# Designing an antibody against a Pseudomonas DUF3077 protein

The surface our antibody covers is mostly helical, with a little loop alongside, and it mixes hydrophobic side chains with charged ones. It belongs to a DUF3077 domain-containing protein from Pseudomonas.

Here is the target: MSKSRRDRFAYLLPSDTPPKTAKLLAKVYMDIQLIGLQPTISMAGTQHSMTLGYVTAMHDAGLIDAETWRGLLDDIVAASEARKRADCA

And here is the starting antibody Fv: VH: QVQLVQSGAEVKKPGASVKVSCKAFGYNVTRYAIHWVRQAPGQGLEWVGWIEFKNGKTNYAQKFQGRVTMTRDTSISTAYMELSRLRSDDTAVYYCARVRTFPRFGWAFAYWGQGTMVTVSS VL: DIQMTQSPSSVSASVGDRVTIACRASQSVEFALNWYQQRPGKAPQLLIYAANFLHSGVPSRFSGSGSGTDFTLTINSLQPEDFATYYCQQSYDEPTTFGGGTKLEIK

A model of the two together, with the target as the first chain:
Amino acid sequence: MSKSRRDRFAYLLPSDTPPKTAKLLAKVYMDIQLIGLQPTISMAGTQHSMTLGYVTAMHDAGLIDAETWRGLLDDIVAASEARKRADCA
Amino acid sequence: QVQLVQSGAEVKKPGASVKVSCKAFGYNVTRYAIHWVRQAPGQGLEWVGWIEFKNGKTNYAQKFQGRVTMTRDTSISTAYMELSRLRSDDTAVYYCARVRTFPRFGWAFAYWGQGTMVTVSS
Amino acid sequence: DIQMTQSPSSVSASVGDRVTIACRASQSVEFALNWYQQRPGKAPQLLIYAANFLHSGVPSRFSGSGSGTDFTLTINSLQPEDFATYYCQQSYDEPTTFGGGTKLEIK
């Protein structure tokens, strides 16, 4: 019984997430999706590295805790592995 | 290291109630809900509902509305699920579960309790 | 509620085989599709989330594909420890719902 897909995704963030942090996290998820959309593995690797740097900077700046940062690292790795498998299919 | 530890097996008669506990270790419990999922013998998985530690907010599957009550005690990192007016078809293993870290992609249950067998027999 | 249909309900295979398990949603769940492995007497274990993201620690012989309504779990080169029951789950909308399971048995 969700009201919309956007409402559902916003629901998944902790309710006390600062609005500025939530906006940055929305960008991070777009960037993770972009890893899978790259036309080559080389370009996916570049997007992986840029996204990794971005989330690490967020963590170093205190915007996300270590647990959240580690989860995002897992998502970045998973997206890159899925992109590599698409070429081997 | 995230761990969920559940209370022991229960045997109940029809019409009774059961209360299963789930103690959480290794993470900040106020950041996540505890979900409950059951599995009747030889059957698939069925979502029961969730409770948030932070505010006690609950959401129950329609099938269980009016019979299930979820509570928590943040001071001991423990969530509870109570099911009332038990029937024989409530016989199942009841699992507590937590989503993976930062669940932007939906409720993927990365952490599970060991399960609590609830047997309802006359 | 979104209904999840798995096929086949069981499959017999040998070590080294490639096995494919299908999952269909009654309406689009986009990429919000997860896969679990459950060994007898144990809790389910997450294999794949977001249709094709491999959960940490899961062997690379497991892969997921699909989007929308039609999804596939593939196990390349089956190992003895892979004989278990597999469940899909949509995490797109409330209530989250599971497929009926596919039991993978040794031939």

Every structure and outcome we discuss is a computed prediction, untested by experiment. Numbering runs sequentially along each chain and follows no antibody scheme. Antibody residues are marked heavy-chain or light-chain, and each round mutates the best design so far, which we call the template.

Round 1. We begin with heavy-chain Y32E and K54H. Against the template, this variant loses on predicted affinity. The mutations put an acid in place of a ring in CDR-H1 and remove most of a positive charge from CDR-H2. Neither design can be placed reliably on the target, so contacts cannot explain the loss. We keep the starting sequence.

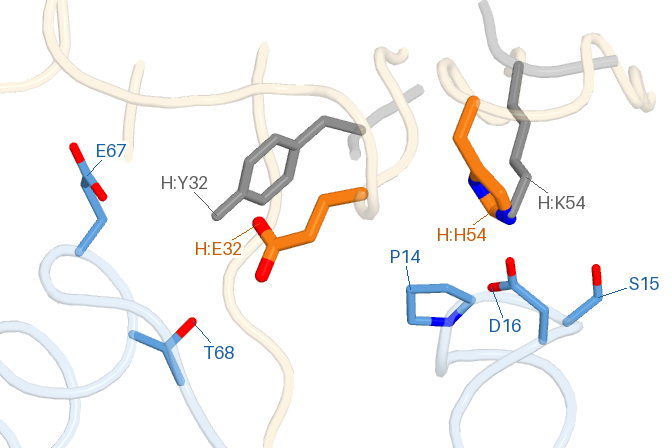
Heavy-chain Y32E and K54H near target P14, S15, D16, E67 and T68, with old side chains gray, new ones orange and target residues blue. Dashes in these pictures mark polar contacts in a single prediction; some don't hold up in repeat predictions, and the text doesn't count them.

Round 2. Next come heavy-chain P103G and light-chain F53M. The predicted effect on affinity is highly beneficial, and the antibody now has a definite position. In CDR-L2, the methionine lies against target D75, A78 and A79, while the CDR-H3 glycine only grazes target F9 and Y29. A flexible chain may fit over those small alanines better than a ring, and losing proline may free CDR-H3, but we cannot divide the credit. Both mutations enter the template.

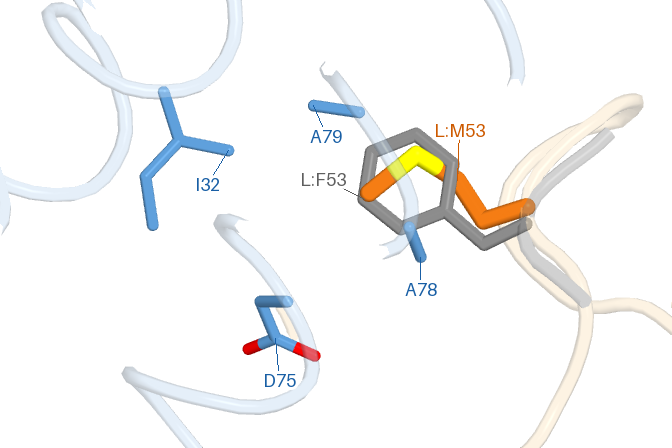
Light-chain F53M beside target I32, D75, A78 and A79.

Round 3. Following heavy-chain T101R, the antibody is predicted to bind much more weakly. This CDR-H3 threonine rests against target L12, and its backbone hydrogen-bonds to target Y29. With arginine, no dependable placement emerges, perhaps because a long, charged side chain is hard to accommodate here. Threonine stays.

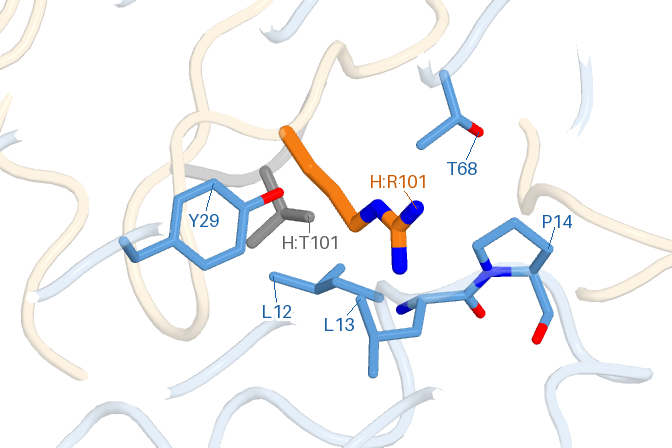
Heavy-chain T101R, overlaid on the template's pose, near target L12, P14, Y29 and T68.

Round 4. The computed binding call for light-chain M53V is a large loss. Methionine spans target D75, A78 and A79, whereas the valine variant has no settled position. Valine is also hydrophobic, but it is short and branches near the backbone, so reach and flexibility probably matter. We keep methionine.

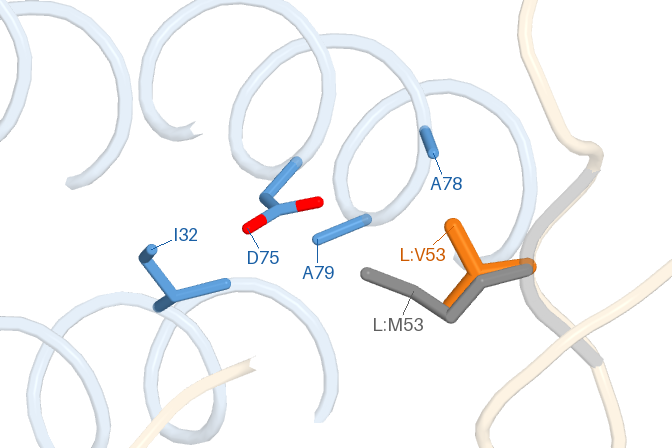
Light-chain M53V, overlaid on the template's pose, near target I32, D75, A78 and A79.

Round 5. The heavy-chain W107V variant shows sharply reduced predicted binding. This CDR-H3 tryptophan covers target F9 and L12, and with valine the arrangement of the complex becomes uncertain. Valine is plausibly too short to reach that hydrophobic patch. The template stands.

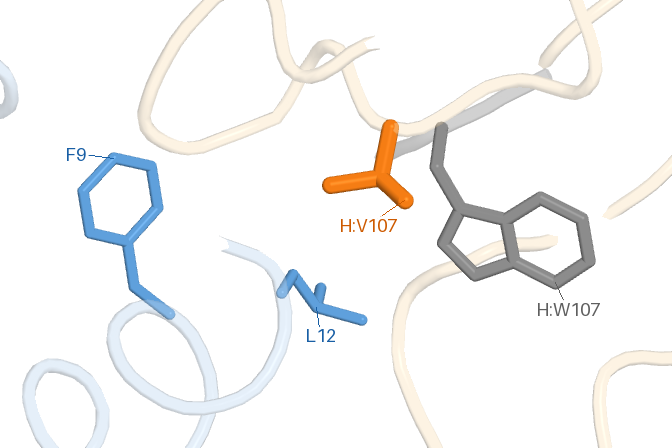
Heavy-chain W107V beside target F9 and L12.

Round 6. Upon heavy-chain R104T, the complex is predicted to form more readily. The CDR-H3 arginine only skims target M30 and Q33; the antibody now shifts, and threonine sits lightly against target F9, Y29, L72 and D75. A small, neutral residue may suit this largely hydrophobic spot, though the gain could also come from elsewhere. Heavy-chain Y32 now meets target E67, and heavy-chain E52 hydrogen-bonds to target S15, while heavy-chain T30 and R31 release the target's P14–S15 stretch. We carry this mutation forward.

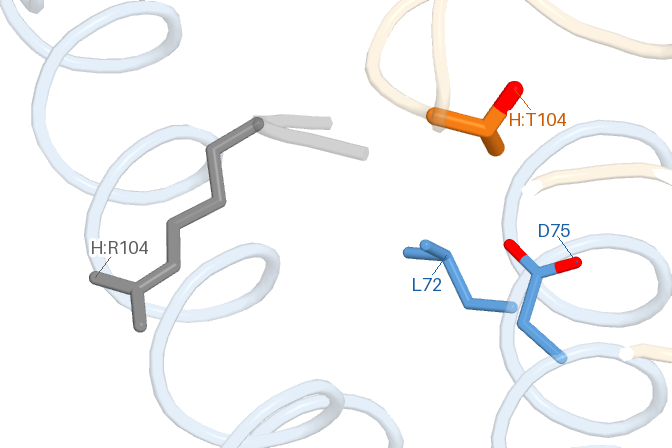
Heavy-chain R104T near target L72 and D75, with the old binder overlaid on the new pose.

Round 7. Against the template, the heavy-chain R98Y variant loses heavily on predicted affinity. Arginine, at the base of CDR-H3, only brushes target E67, and tyrosine finds no lasting contact. The antibody moves, picking up contacts such as heavy-chain Y27 with target E67 but giving up those gained in round 6. Arginine may help set the orientation, and it stays.

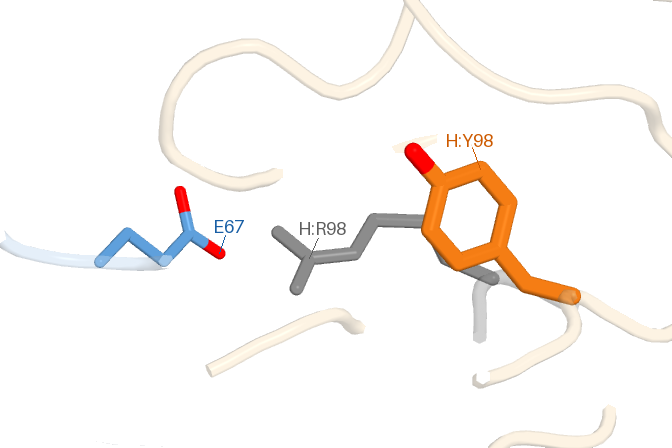
Heavy-chain R98Y beside target E67.

Round 8. For heavy-chain R31S, essentially no effect on affinity is expected. A salt bridge from CDR-H1 to target D65 dwindles to a faint touch, and light-chain E94 loses its backbone hydrogen bond to target Y11. The contacts do not explain the tie, although a salt bridge can be worth little when water competes for both charges. The template is unchanged.

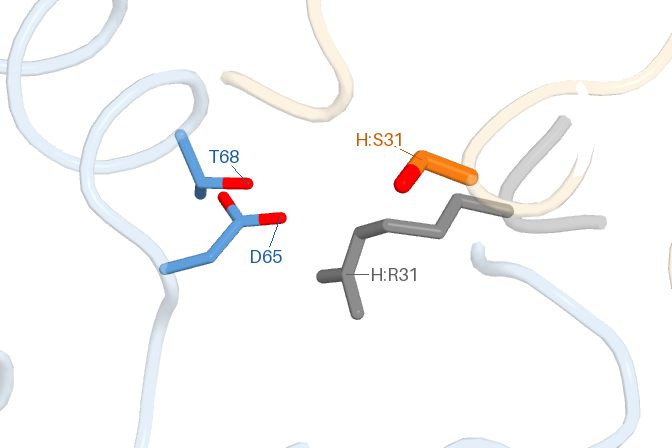
Heavy-chain R31S near target D65 and T68.

Round 9. Following heavy-chain G106D, the antibody is predicted to bind about as strongly as before. This CDR-H3 glycine grazes target L12, and aspartate grazes both L12 and Y29. Heavy-chain K57 gains contact with target S15, while heavy-chain F102 loses target L25. So lightly engaged a position seems able to tolerate a charge, but we keep glycine.

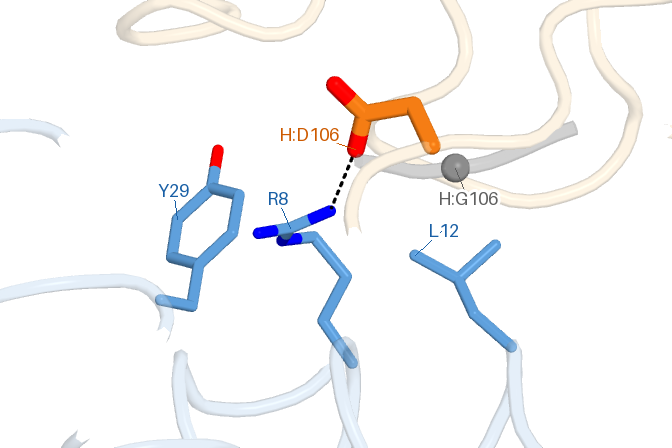
Heavy-chain G106D near target R8, L12 and Y29.

Round 10. The computed binding call for heavy-chain R98K is a large loss. Notice that lysine keeps the charge and even forms a salt bridge with target E67, which arginine hardly reaches. But the antibody shifts again: heavy-chain T30 and R31 return to the target loop, and the contacts gained in round 6 disappear. As with tyrosine, the change in orientation appears to outweigh any new contact. Arginine remains.

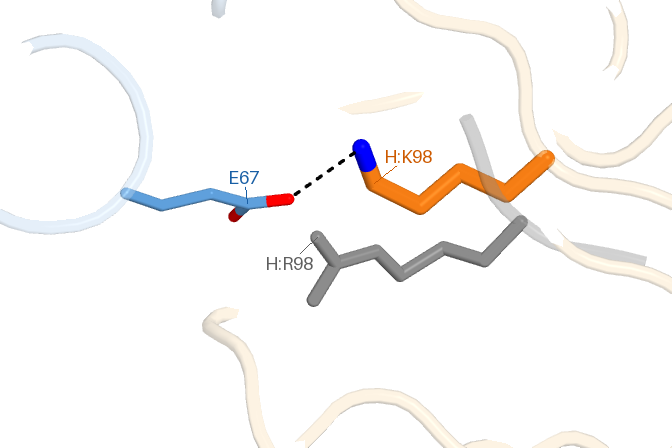
Heavy-chain R98K beside target E67.

Round 11. The variant with light-chain Y49F and Y92R shows greatly reduced predicted binding. In the template, the framework tyrosine at 49 leans on target D75 and hydrogen-bonds to it, and the CDR-L3 tyrosine at 92 lies against target R8. The variant cannot be placed with confidence. Losing the hydroxyl could be responsible, as could bringing two arginines together. Neither mutation is kept.

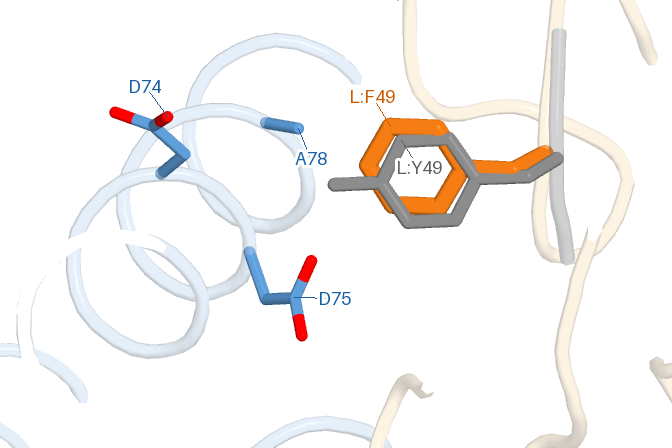
Light-chain Y49F, overlaid on the template's pose, near target D74, D75 and A78.

Round 12. Upon heavy-chain N55D and light-chain Y49F, the complex is predicted to form far less readily, and its geometry is again unclear. The CDR-H2 asparagine hydrogen-bonds to target S15, and an aspartate there may be repelled by neighbouring target D16. Phenylalanine, meanwhile, cannot hydrogen-bond to target D75. Two losses now share light-chain Y49F, which casts suspicion on it without isolating it. We keep the template.

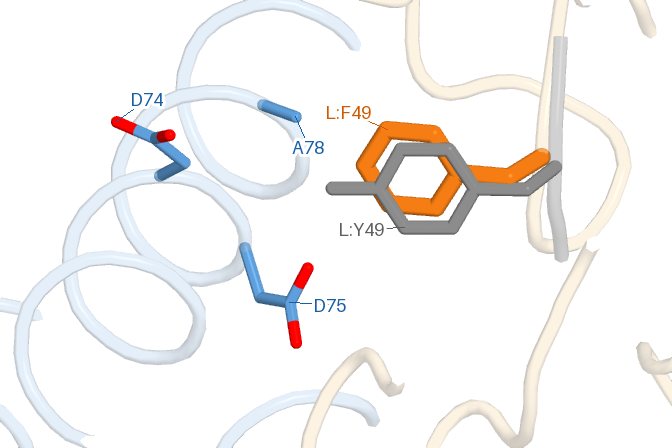
Light-chain Y49F beside target D74, D75 and A78, with the variant set onto the template's pose.

Round 13. Against the template, the variant with heavy-chain K57L and light-chain E94K wins on predicted affinity. The contacts do not tell us why. In CDR-H2, leucine skims target S15 just as lysine does, and in CDR-L3 the new lysine preserves both the packing and the backbone hydrogen bond with target Y11. Heavy-chain F102 even loses contact with target L25. Both mutations join the template, with the credit undivided.

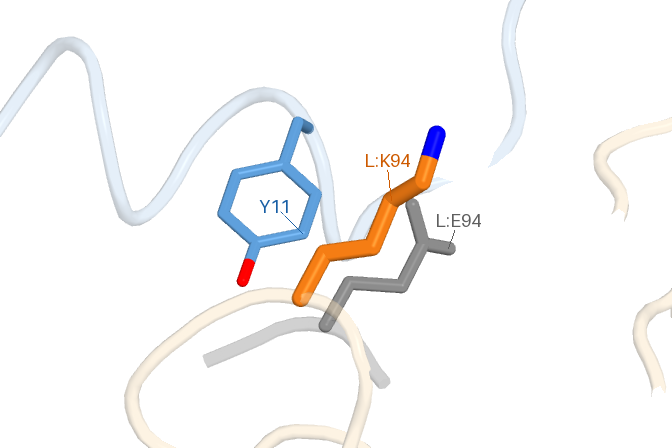
Light-chain E94K beside target Y11.

Round 14. Now we pair heavy-chain L57K, a reversal, with heavy-chain T101R. The predicted effect on affinity is strongly detrimental. Lysine loses leucine's light touch on target S15. The threonine, by now just grazing target E67 and G71, gives way to an arginine lying against target L12. The antibody shifts, and although light-chain M53 gains target D75, heavy-chain E52 loses its hold on target S15. Round 3 makes arginine the likelier cause. We take neither mutation.

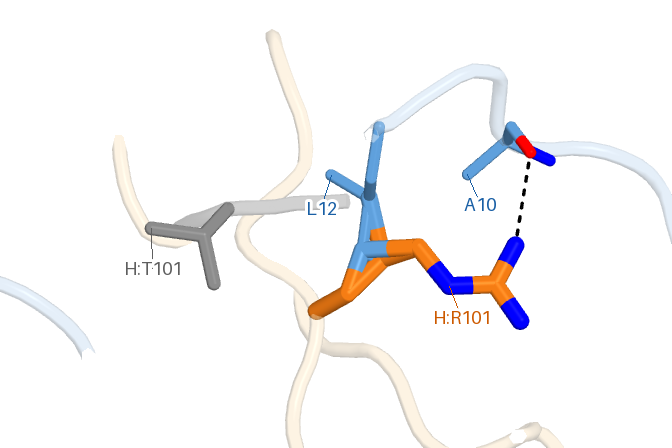
Heavy-chain T101R near target A10 and L12, with the old binder overlaid on the new pose.

Round 15. The heavy-chain W107M variant shows roughly unchanged predicted binding. Tryptophan now covers target Y11 and L12, and methionine retains Y11. Heavy-chain T101 gains target G71 and light-chain D93 gains target K3, while light-chain Y92 loses a hydrogen bond to target R8. Set beside valine, tried on an earlier template, this suggests that length matters more than aromaticity. Tryptophan stays.

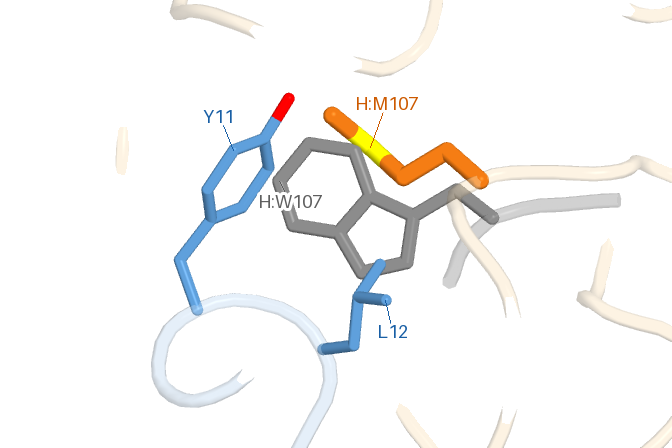
Heavy-chain W107M beside target Y11 and L12.

Round 16. Following heavy-chain K54D and T101R, the antibody is predicted to bind far more weakly, and it has no reliable placement. The lysine forms a salt bridge with target D16, so aspartate would set acid against acid. But the arginine, replacing the threonine near target E67 and G71, is already harmful alone in round 3, so we cannot say what the charge reversal costs. The template holds.

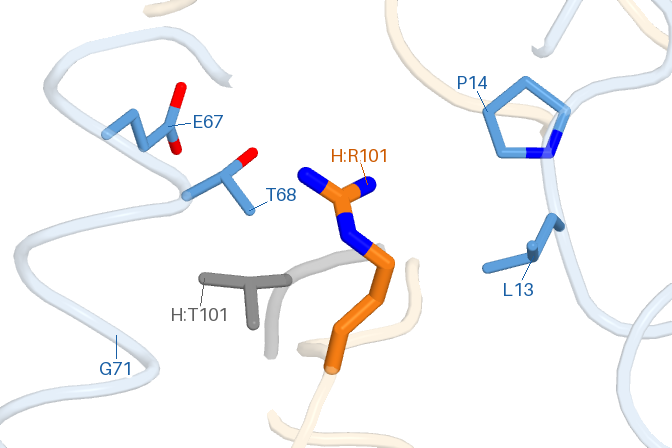
Heavy-chain T101R, overlaid on the template's pose, near target L13, P14, E67, T68 and G71.

Round 17. The computed binding call for heavy-chain R31H with Y32K is a large loss. Histidine gives up the salt bridge to target D65 and only brushes target P14. Lysine trades tyrosine's packing and hydrogen bond with target E67 for glancing contact with E67 and T68. Heavy-chain T104 also loses target L72, and light-chain F31 loses target Q33. Since serine is tolerated at heavy-chain 31, the tyrosine may be the greater loss, though it is never changed alone. We keep neither mutation.

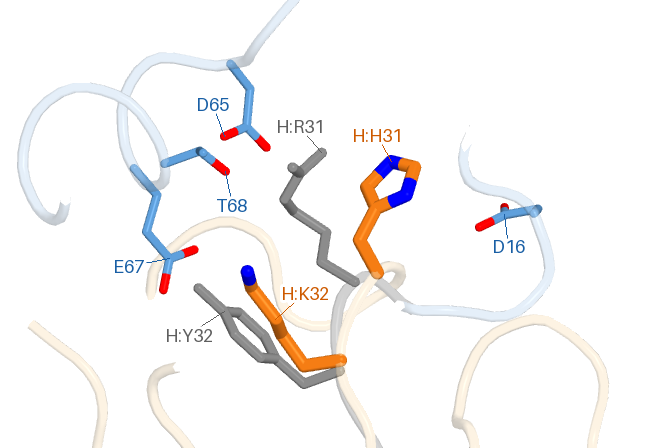
Heavy-chain R31H and Y32K near target D16, D65, E67 and T68.

The best design overall is the template from round 13, carrying heavy-chain K57L, P103G and R104T with light-chain F53M and E94K. It is predicted to bind far better than the start, and its modelled interface is moderately confident.

Here is its sequence: VH: QVQLVQSGAEVKKPGASVKVSCKAFGYNVTRYAIHWVRQAPGQGLEWVGWIEFKNGLTNYAQKFQGRVTMTRDTSISTAYMELSRLRSDDTAVYYCARVRTFGTFGWAFAYWGQGTMVTVSS VL: DIQMTQSPSSVSASVGDRVTIACRASQSVEFALNWYQQRPGKAPQLLIYAANMLHSGVPSRFSGSGSGTDFTLTINSLQPEDFATYYCQQSYDKPTTFGGGTKLEIK

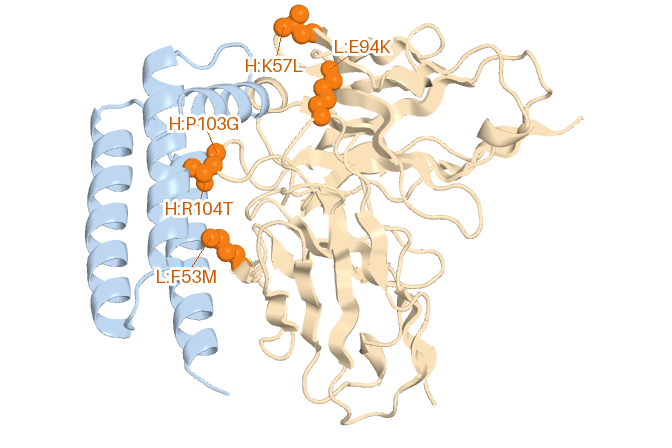
The final complex, with the target pale blue, the antibody pale orange and side chains that differ from the start as orange spheres.

So what does this target want? The predictions favor a CDR-H3 that covers its hydrophobic surface: a small heavy-chain T104 against target L25, V28, Y29 and L72, aromatic heavy-chain F102 and F105 against target P14, Y29 and I32, and tryptophan or methionine at heavy-chain 107 against target Y11. They also favor a flexible methionine at light-chain 53, over target A78 and A79.

Polar partners complete the modelled interface, though most are never tested singly. Heavy-chain E52 and N55 hydrogen-bond to target S15, and heavy-chain K54 and R100 pair with target D16 and D75. Light-chain E30 pairs with target R5. Tyrosines at heavy-chain 32 and light-chain 49 and 92 offer both a ring and a hydrogen bond to target E67, D75 and R8, respectively.

The predictions argue against arginine at heavy-chain 101, valine at heavy-chain 107 or light-chain 53 and, less certainly, replacing those tyrosines. They also favor leaving heavy-chain R98 alone: it scarcely meets the target, yet both replacements move the antibody and sharply weaken predicted binding.